# Fitting a nanobody to a DUF7684 domain-containing protein

The target is a DUF7684 domain-containing protein from Pseudomonadota, possibly just one domain of it: MSDVPVYLHLPGGSTPPDLGGPSPFRAVVMVEQIVPLEWQMAVSDWLVRSGCLSMMAWGRDCGYWDDSVDLASLRILGYGEIPDDQLVMTSWHEHESLSDVFSFSKRHAFHSEVELQRTLLVHIADRSQEPYMLRTYAEA

The starting binder is a 113-residue nanobody: EVQLVESGGGVVQPGGSLRLSCVASRIIFRINMMAWYRQTPGNQRDWLATIFSMGLTVYADSVKGRFTVSRDNAKNTVYLQMNSLRPEDTALYYCRDYYTPYWGQGTLVTVSS

The two are predicted to dock like this:
Amino acid sequence: MSDVPVYLHLPGGSTPPDLGGPSPFRAVVMVEQIVPLEWQMAVSDWLVRSGCLSMMAWGRDCGYWDDSVDLASLRILGYGEIPDDQLVMTSWHEHESLSDVFSFSKRHAFHSEVELQRTLLVHIADRSQEPYMLRTYAEA
Amino acid sequence: EVQLVESGGGVVQPGGSLRLSCVASRIIFRINMMAWYRQTPGNQRDWLATIFSMGLTVYADSVKGRFTVSRDNAKNTVYLQMNSLRPEDTALYYCRDYYTPYWGQGTLVTVSS
């Protein structure tokens, strides 16, 4: 089965789309824009509620994006013990190229309990760059 | 293997303070998020506080204002500063990252006269 990612251009402040119900996926969140914290928290909540089980943050404030997804996960699932098949795995990728992060997504962003068959490329930026992003992912 | 080792427990009078430590002796990746729990006999572990990678903290209502979590990433260590201790804080205290399926031995805190 080929892993063909879905590219999503998500300009800061916009409403994330409904992904058709929770099904497990991995996400690469590429932040190229300064955004309000409240919106960042809403996007993080949206990722978790949509079924994200592996999130790789890259770009501006990627460590804080890692934290906001972790916080959203704990707020939704509870701060106690989390079942292994619901635990959201997060990482942040400072000082790495986009190609490096895409390679990490392909080779290391597995989940111990759940097969992740879908990859979402969430691009937080003013302008869409779908052909570039999909080519870069394919070549990584 | 990764081990989380709790220490710093002991016997203290009501109103006293203790500082617990949680040391990760081996880590494959950077420490992400860590949490403190406590347990009394016959009960489930209660979550107390979580500290995130960039230093954000969240506390259970029962300890907010009395307990403070901090981290020293150079030492792979998380701390729990417990102030204004009460007899109901008597418990076995655990730390855990969310990715490790195992619990440590814990460190016992006894608050009594």
């Amino acid at each position: 089965m080929s892993d063909v990612p879905v590219y999503l251009h998500l300009p800061g402040g916009s409403t994330p789309p409904d992904l058709g119900g929770p099904s497990p996926f991995r996400a690469v969140v590429m932040v190229e824009q300064i955004v309000p914290l409240e919106w960042q928290m809403a996007v993080s909540d949206w990722l978790v509620r949509s079924g994200c089980l592996s999130m790789m943050a890259w770009g501006r404030d990627c460590g804080y994006w890692d934290d906001s997804v972790d916080l959203a996960s704990l707020r939704i699932l509870g701060y106690g013990e989390i079942p292994d098949d619901q635990l959201v795995m997060t990482s942040w990728h400072e000082h790495e190229s986009l190609s490096d992060v895409f390679s990490f997504s392909k080779r290391h962003a597995f989940h111990s309990e759940v097969e992740l068959q879908r990859t979402l490329l969430v691009h937080i930026a003013d302008r869409s760059q779908e052909p570039y992003m999909l080519r870069t992912y394919a070549e990584a | 293997e990764v081990q989380l080792v709790e220490s710093g427990g002991g016997v203290v009078q009501p109103g006293g303070s203790l500082r617990l430590s949680c040391v990760a002796s081996r880590i494959i990746f950077r420490i992400n998020m860590m949490a403190w729990y406590r347990q009394t006999p016959g009960n489930q572990r209660d979550w107390l506080a979580t500290i995130f990678s960039m230093g954000l903290t969240v506390y259970a209502d029962s300890v907010k204002g009395r307990f403070t979590v901090s981290r020293d990433n150079a030492k792979n260590t998380v701390y729990l500063q417990m102030n204004s201790l009460r007899p109901e804080d008597t418990a076995l205290y655990y730390c855990r990252d969310y990715y490790t399926p195992y619990w440590g031995q814990g460190t016992l805190v006894t608050v009594s006269s």

Residues are numbered sequentially along each chain, not by an antibody scheme. The target site combines an acidic helical face (Asp66, Asp67 and Asp70, alongside Leu71 and Leu74), a loop stretch from Tyr79 to Val88, and a strand carrying Met89, Thr90 and Trp92. The nanobody's CDR2 lies on the helix, CDR1 reaches both helix and strand, and CDR3 and the framework meet the loop.

All structures and binding outcomes here are predictions, with no affinity measurements behind them. Each trial mutates the baseline, meaning the best binder so far.

## Trial 1

Met33Leu + Tyr99His + Pro101Gln changes CDR1 and CDR3. Met33 rests on target Asp70 and Leu74, while Tyr99 lies against target Leu87 and Met89 and hydrogen-bonds to the Thr90 backbone. Pro101 has no lasting contact.

The variant ranks level with the starting design, which remains the baseline. Leu33 covers the same residues as methionine, His99 adds hydrogen bonds to target Asp70 and the Thr90 side chain, and Gln101 reaches target Asp84 and Leu87. Binder Trp103 loses its hydrogen bond to target Glu81, so gains and losses may cancel.

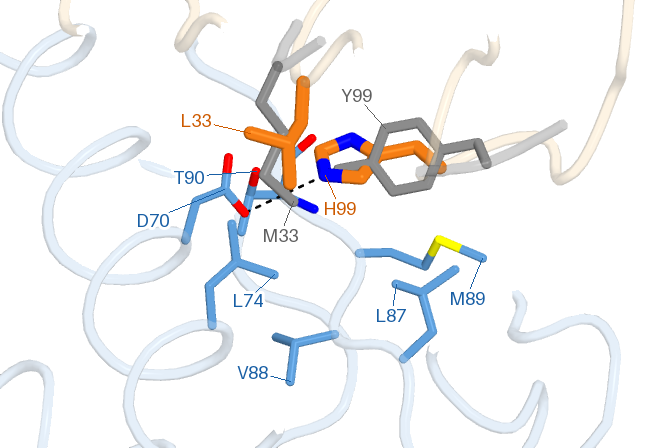
Tyr99His and Met33Leu near target Asp70, Leu74, Met89 and Thr90, with old side chains gray, new ones orange and target residues blue. Dashes in these pictures mark polar contacts in a single prediction; the text follows the consensus of the predictions, so the two can differ.

## Trial 2

Tyr98Ile + Tyr99His + Pro101Gln pairs the same CDR3 mutations with a change next door. Tyr98 sits on target Leu74 and hydrogen-bonds to the Tyr79 backbone.

This combination is predicted to bind better, and all three mutations enter the baseline. His99 hydrogen-bonds to target Asp70 and Thr90 and packs against Met89, while Gln101 hydrogen-bonds to Asp84 and rests on Leu87. Ile98 only grazes target Leu87, and the binder's Trp103 again loses its bond to target Glu81. Perhaps a smaller residue at 98 lets CDR3 settle more comfortably, but this trial also differs from the first at position 33, so isoleucine cannot take sole credit.

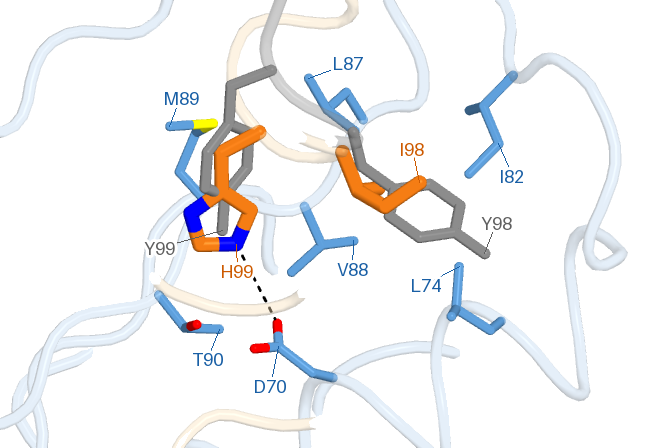
Tyr99His and Tyr98Ile with target Asp70, Leu74, Leu87, Met89 and Thr90.

## Trial 3

Phe29Asp + Thr100Arg places charges in CDR1 and CDR3, at positions where neither old residue holds on to the target.

Predicted binding is essentially unchanged, and the baseline stays. Neither new side chain finds a partner, which probably explains why the charges matter so little. Binder Asn32 loses its hydrogen bond to target Asp66 without an evident net cost.

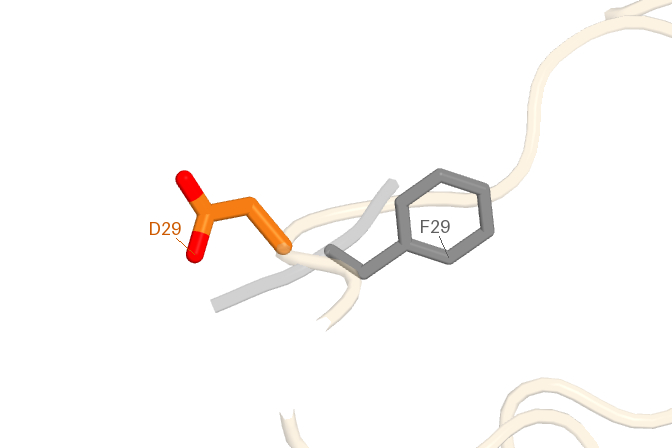
Phe29Asp, with no target residue near enough to draw.

## Trial 4

In Ile31Leu + Met33Leu + Leu56Gly, Met33 is the residue on target Asp70 and Leu74. Ile31 just brushes target Trp92, and Leu56 skims Asp67 and Leu71.

The result ranks about the same, so nothing is carried forward. Both new leucines reproduce the old contacts, Gly56 is out of reach, and binder Asn32 now also leans on target Trp92. Conservative swaps and the removal of a marginal contact seem easy to absorb.

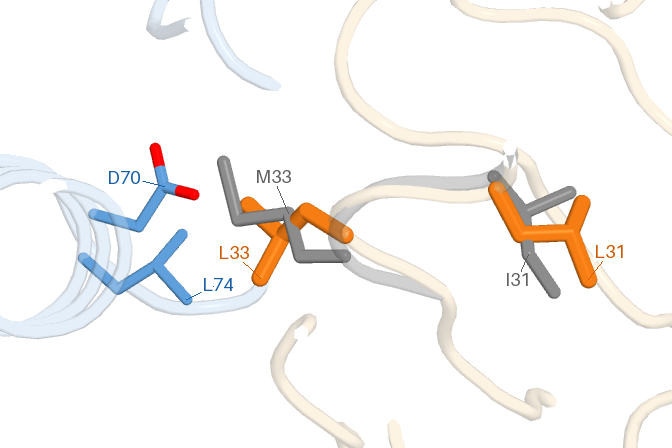
Met33Leu and Ile31Leu, with target Asp70 and Leu74.

## Trial 5

Ile31Gly + Asn32Leu + Leu56Phe alters the same two peripheral positions along with Asn32, which hydrogen-bonds to target Asp66 and to both the side chain and backbone of Thr90.

The variant is predicted to bind far worse and is dropped. Phe56 packs on target Leu71, but Gly31 and Leu32 make no stable contact. The binder's Arg30 also loses its bond to the target Trp92 backbone, and its Met33 leaves Leu74. A leucine side chain cannot replace the hydrogen bonds of an amide, and glycine next door may loosen CDR1 further.

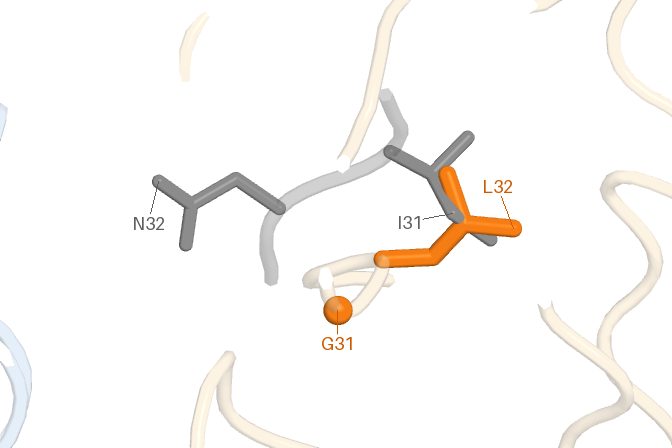
Asn32Leu and Ile31Gly, with the old binder laid onto the new pose and no target residue close enough to show.

## Trial 6

Asn32Gly + Leu56Gly + Gln101Gly removes three side chains. Asn32 links target Asp66 and Thr90, Leu56 lightly touches the helix, and Gln101 engages target Asp84 and Leu87.

These mutations are expected to hurt, and the baseline stands. Gly32 and Gly56 lose contact, Gly101 only skirts its former partners, and binder Tyr37 gives up a hydrogen bond to the target Tyr79 backbone. There is some compensation: binder Ser53 bonds to target Asp66, and binder Arg96 to target Asp84 and the Ile82 backbone. Since Gly56 was tolerated in trial 4, the missing amides at 32 and 101 are the likelier cause.

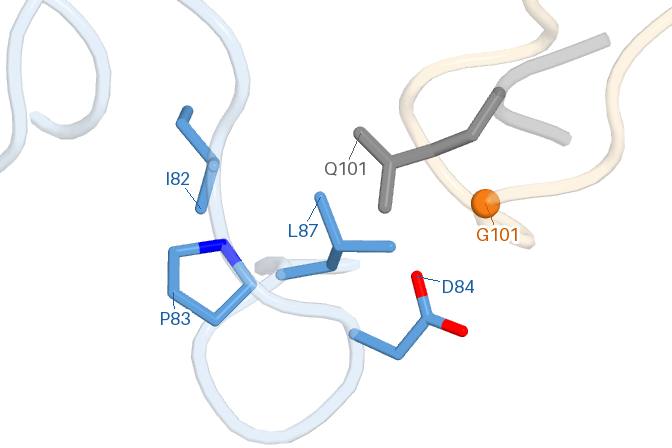
Gln101Gly beside target Ile82, Pro83, Asp84 and Leu87.

## Trial 7

Arg30Trp + Phe52Asn + His99Met touches every CDR. Arg30 lies on target Trp92 and hydrogen-bonds to its backbone. Phe52 spreads over target Asp67, Asp70, Leu71 and Leu74, and His99 bridges target Asp70 and Thr90.

The variant ranks far lower and is set aside. It has no reliable modelled placement, so its new contacts cannot be read. Losing an aromatic cover for the helix together with polar links to the strand plausibly leaves too little to hold the nanobody in position.

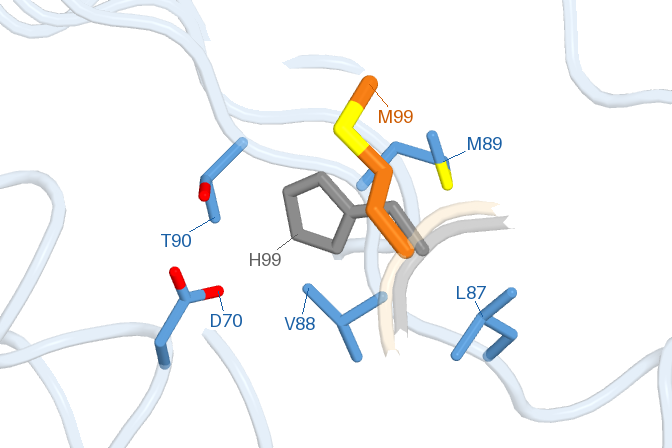
His99Met, with the variant laid onto the earlier design's pose, near target Asp70, Met89 and Thr90.

## Trial 8

Ile31Tyr + Met33Glu + Phe52Met replaces Ile31, at the edge of target Trp92, and the Met33 and Phe52 pair that shares target Asp70 and Leu74.

Binding is predicted to be severely impaired, leaving the baseline in place. Tyr31 remains marginal, but Glu33 brings a negative charge close to target Asp66, Asp67 and Asp70. Met52 reaches only Asp67 and Leu71, so neither position covers Leu74, and binder Asn32 loses its hydrogen bonds. Charge repulsion and poorer packing probably both contribute.

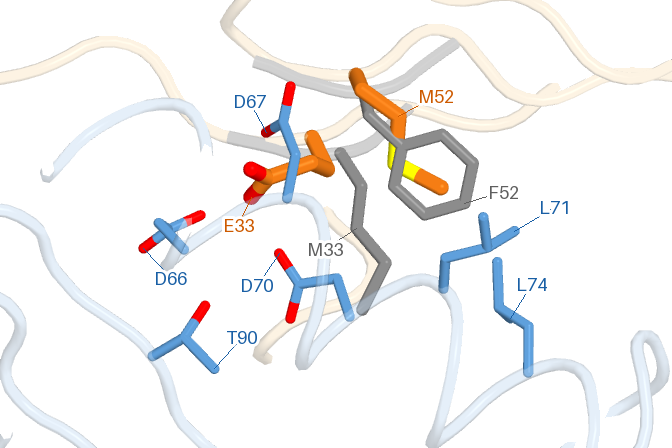
Phe52Met and Met33Glu facing target Asp66, Asp67, Asp70, Leu71 and Leu74.

## Trial 9

Arg30Met + Leu56Trp + Ile98Leu changes the arginine on target Trp92 and two residues with only glancing contacts, Leu56 at the helix and Ile98 at target Leu87.

The set is expected to hurt badly and is not kept. Trp56 finds a broad surface on target Leu37, Met41, Tyr64, Asp67 and Ser68, and Leu98 reaches target Leu74. However, Met30 comes away from the target, and binder Asn32 lets go of Thr90. The added packing does not appear to pay for releasing CDR1 from the strand.

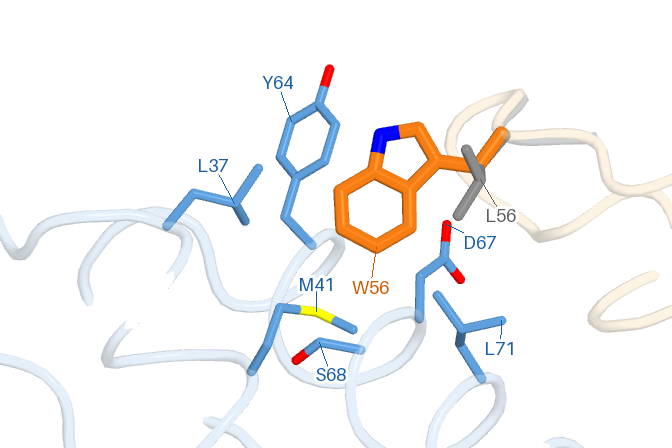
Leu56Trp among target Leu37, Met41, Tyr64, Asp67, Ser68 and Leu71.

## Trial 10

Ile98Tyr + His99Lys + Gln101Arg restores the original residue in place of the lightly engaged Ile98. It also puts positive charges where His99 bonds to target Asp70 and Thr90 and Gln101 to Asp84.

The variant is predicted to bind worse, so the baseline holds. Locally the chemistry looks attractive: Tyr98 recovers its old contacts, Lys99 forms a salt bridge with target Asp70, and Arg101 forms one with Asp84. Yet binder Asn32 loses its bonds to target Asp66 and the Thr90 backbone, and binder Trp103 lifts off target Glu81. The larger side chains may disturb the fit, and salt bridges must also repay the cost of shedding water.

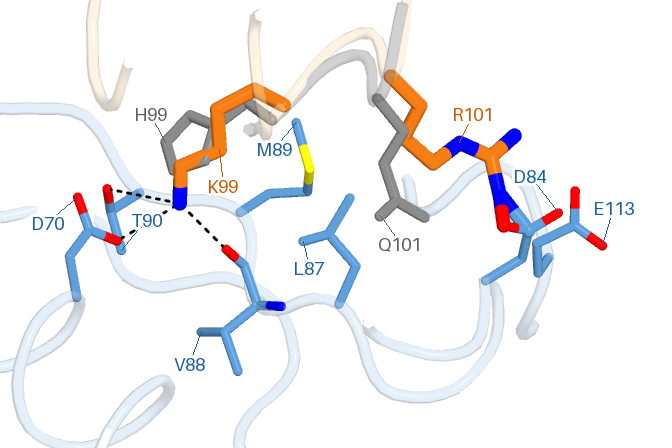
His99Lys and Gln101Arg with target Asp70, Asp84, Leu87 and Thr90.

## Trial 11

Arg30Asn + Asn32Tyr + Phe52Leu replaces the residues that hold target Trp92, link Asp66 with Thr90, and cover the helix from Asp67 to Leu74, respectively.

It ranks far below the baseline and goes no further. Neither Asn30 nor Tyr32 maintains a contact, and Leu52 touches only target Asp67. Asparagine may be too short at 30 and tyrosine too bulky at 32, while leucine seems a poor substitute for a flat ring.

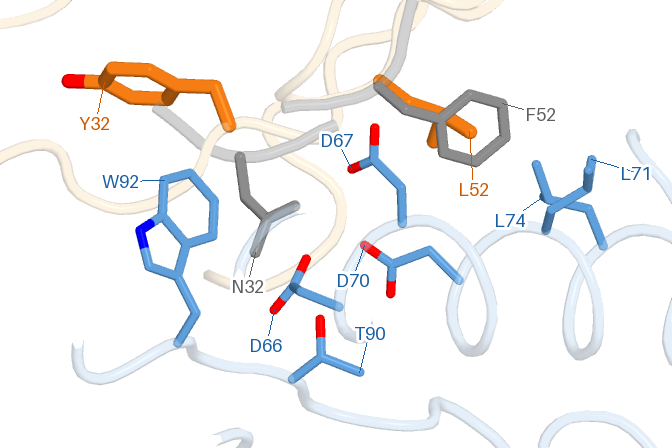
Phe52Leu and Asn32Tyr near target Asp66, Asp67, Leu74, Thr90 and Trp92.

## Trial 12

Asn32Lys + Phe52Tyr + Gln101Met exchanges the amides that bond to target Asp66, Thr90 and Asp84, and adds a hydroxyl to the ring lying on the helix.

Predicted binding is much worse, and the mutations are discarded. Lys32 makes a salt bridge with target Asp66 and still bonds to Thr90, but the nanobody shifts. Tyr52 retains only target Asp70 and Leu74, and Met101 packs near Asp84 without hydrogen bonding. Binder Met33 leaves the helix, and binder Arg30 loses its bond to the target Trp92 backbone. The longer side chains at 32 and 52 may be accommodated only by moving their neighbours.

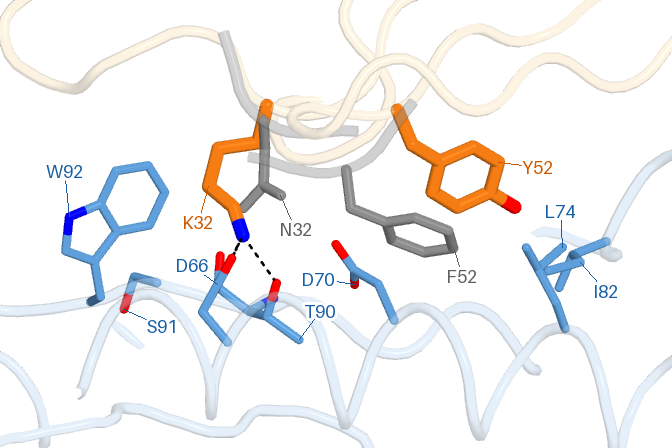
Asn32Lys and Phe52Tyr with target Asp66, Asp70, Leu74, Thr90 and Trp92.

## Trial 13

Ser53Arg + Gly55Tyr + Gln101Val enlarges two small CDR2 residues and replaces the glutamine on target Asp84 and Leu87. Ser53 touches target Trp92 and bonds through its backbone to Asp67, which Gly55 just grazes.

This variant ranks far lower and is not adopted. No dependable complex emerges. Crowding of the CDR2 turn against the helix is a reasonable guess, though valine also gives up the side-chain hydrogen bonding at 101.

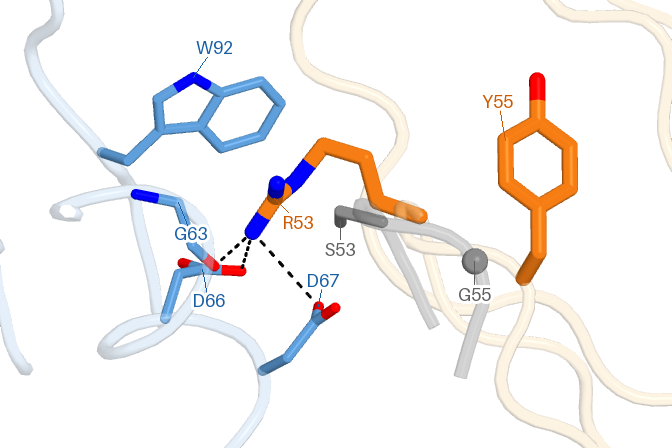
Ser53Arg and Gly55Tyr beside target Gly63, Asp66, Asp67 and Trp92.

## Trial 14

Met33Leu + Leu56Gly repeats part of trial 4, changing the methionine on target Asp70 and Leu74 and the leucine that skims Asp67 and Leu71.

The pair is expected to make little difference, and the baseline is retained. Leu33 preserves the packing, Gly56 has no contact, and small gains appear elsewhere, including a bond from binder His99 to the target Thr90 backbone. Either hydrophobic residue seems adequate at 33, and the leucine at 56 looks dispensable.

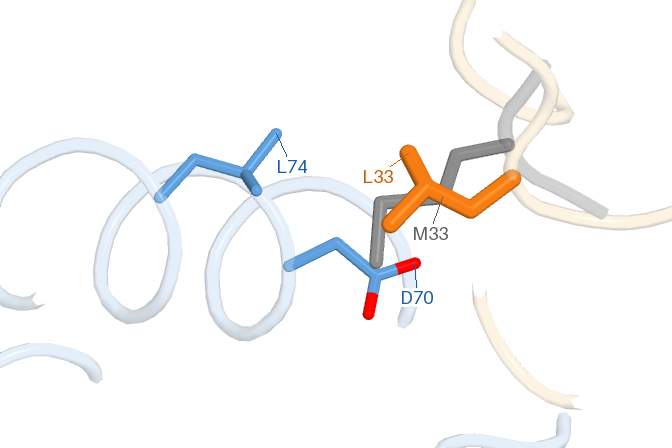
Met33Leu against target Asp70 and Leu74.

## Trial 15

Ser53Ala + Gln101Gly takes the hydroxyl from Ser53, which contacts target Asp67 and Trp92, and the whole side chain from Gln101, on target Asp84 and Leu87.

The variant is predicted to bind far worse and is left behind. Ala53 keeps the serine's contacts, whereas Gly101 has none. In the framework, Tyr37 loses its bond to target Tyr79 and Trp103 leaves target Glu81. This points toward position 101, but trial 6 carried the same glycine at a smaller cost, so the contacts do not explain the size of the drop or clear Ala53.

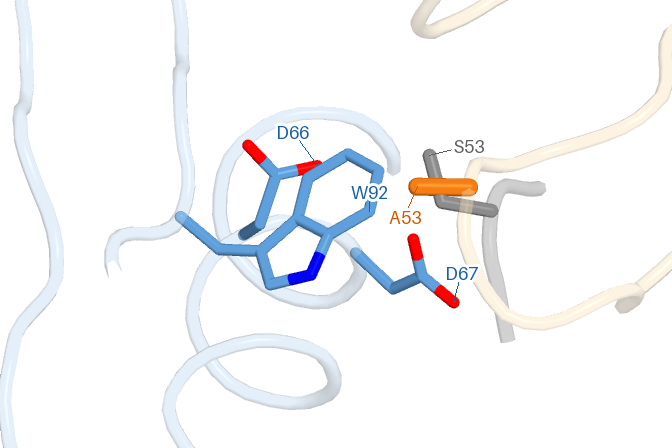
Ser53Ala with target Asp66, Asp67 and Trp92.

## Trial 16

Ile31Leu + Thr100Arg combines mutations from trials 4 and 3. Ile31 only brushes target Trp92, and Thr100 has no steady partner.

Together they are predicted to improve binding, and both join the baseline. Leu31 is as marginal as isoleucine and Arg100 stays free of the target, so contacts do not account for the gain. Loop shape or long-range attraction to the acidic surface could contribute, but each mutation previously appeared in a neutral combination, and neither was tested alone.

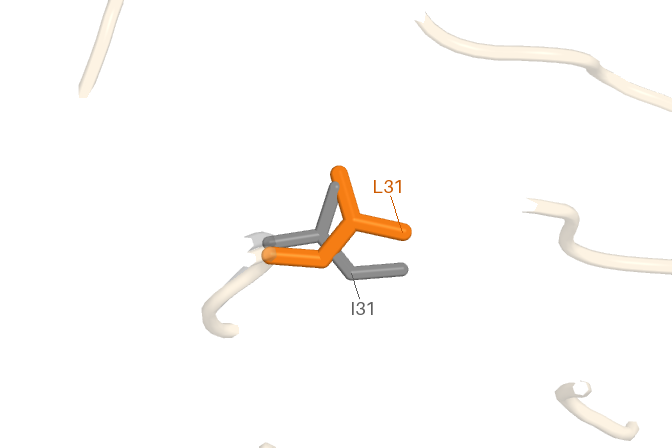
Ile31Leu, with no target residue within drawing range.

## The final design

The best design carries Ile31Leu + Tyr98Ile + Tyr99His + Thr100Arg + Pro101Gln. It ranks far above the start, with a confidently modelled interface.

Its sequence is: EVQLVESGGGVVQPGGSLRLSCVASRIIFRLNMMAWYRQTPGNQRDWLATIFSMGLTVYADSVKGRFTVSRDNAKNTVYLQMNSLRPEDTALYYCRDIHRQYWGQGTLVTVSS

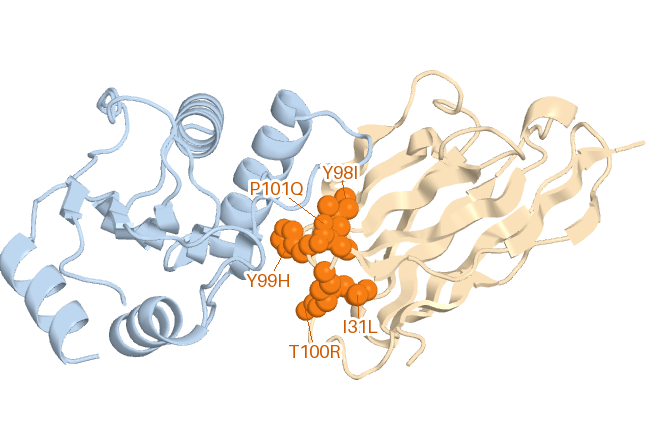
The final complex, with the target pale blue, the binder pale orange and the side chains that differ from the start as orange spheres.

## What this target wants from a binder

The predictions favor keeping Arg30 on target Trp92, the compact amide of Asn32 between target Asp66 and Thr90, and Phe52 across the helix. Every variant replacing one of these ranks lower, although always with other mutations present. Position 33 suits methionine or leucine over target Leu74. In CDR2, Ser53 and Met54 offer their backbones to target Asp67, and the turn probably needs to stay small at 53 and 55.

In CDR3, the favored combination is Ile98, His99 bridging target Asp70 and Thr90, and Gln101 reaching target Asp84 and Leu87. The framework completes the modelled interface, with Tyr37 and Trp47 at target Tyr79, and Arg45 and Trp103 at target Glu81. Positions 29 and 56 appear to offer some freedom, while Leu31 and Arg100 are favored together for reasons that remain unclear.

The predictions argue against an acidic residue at 33, glycine at 101, and new salt bridges or bulky packing that come at the expense of the CDR1 hydrogen bonds.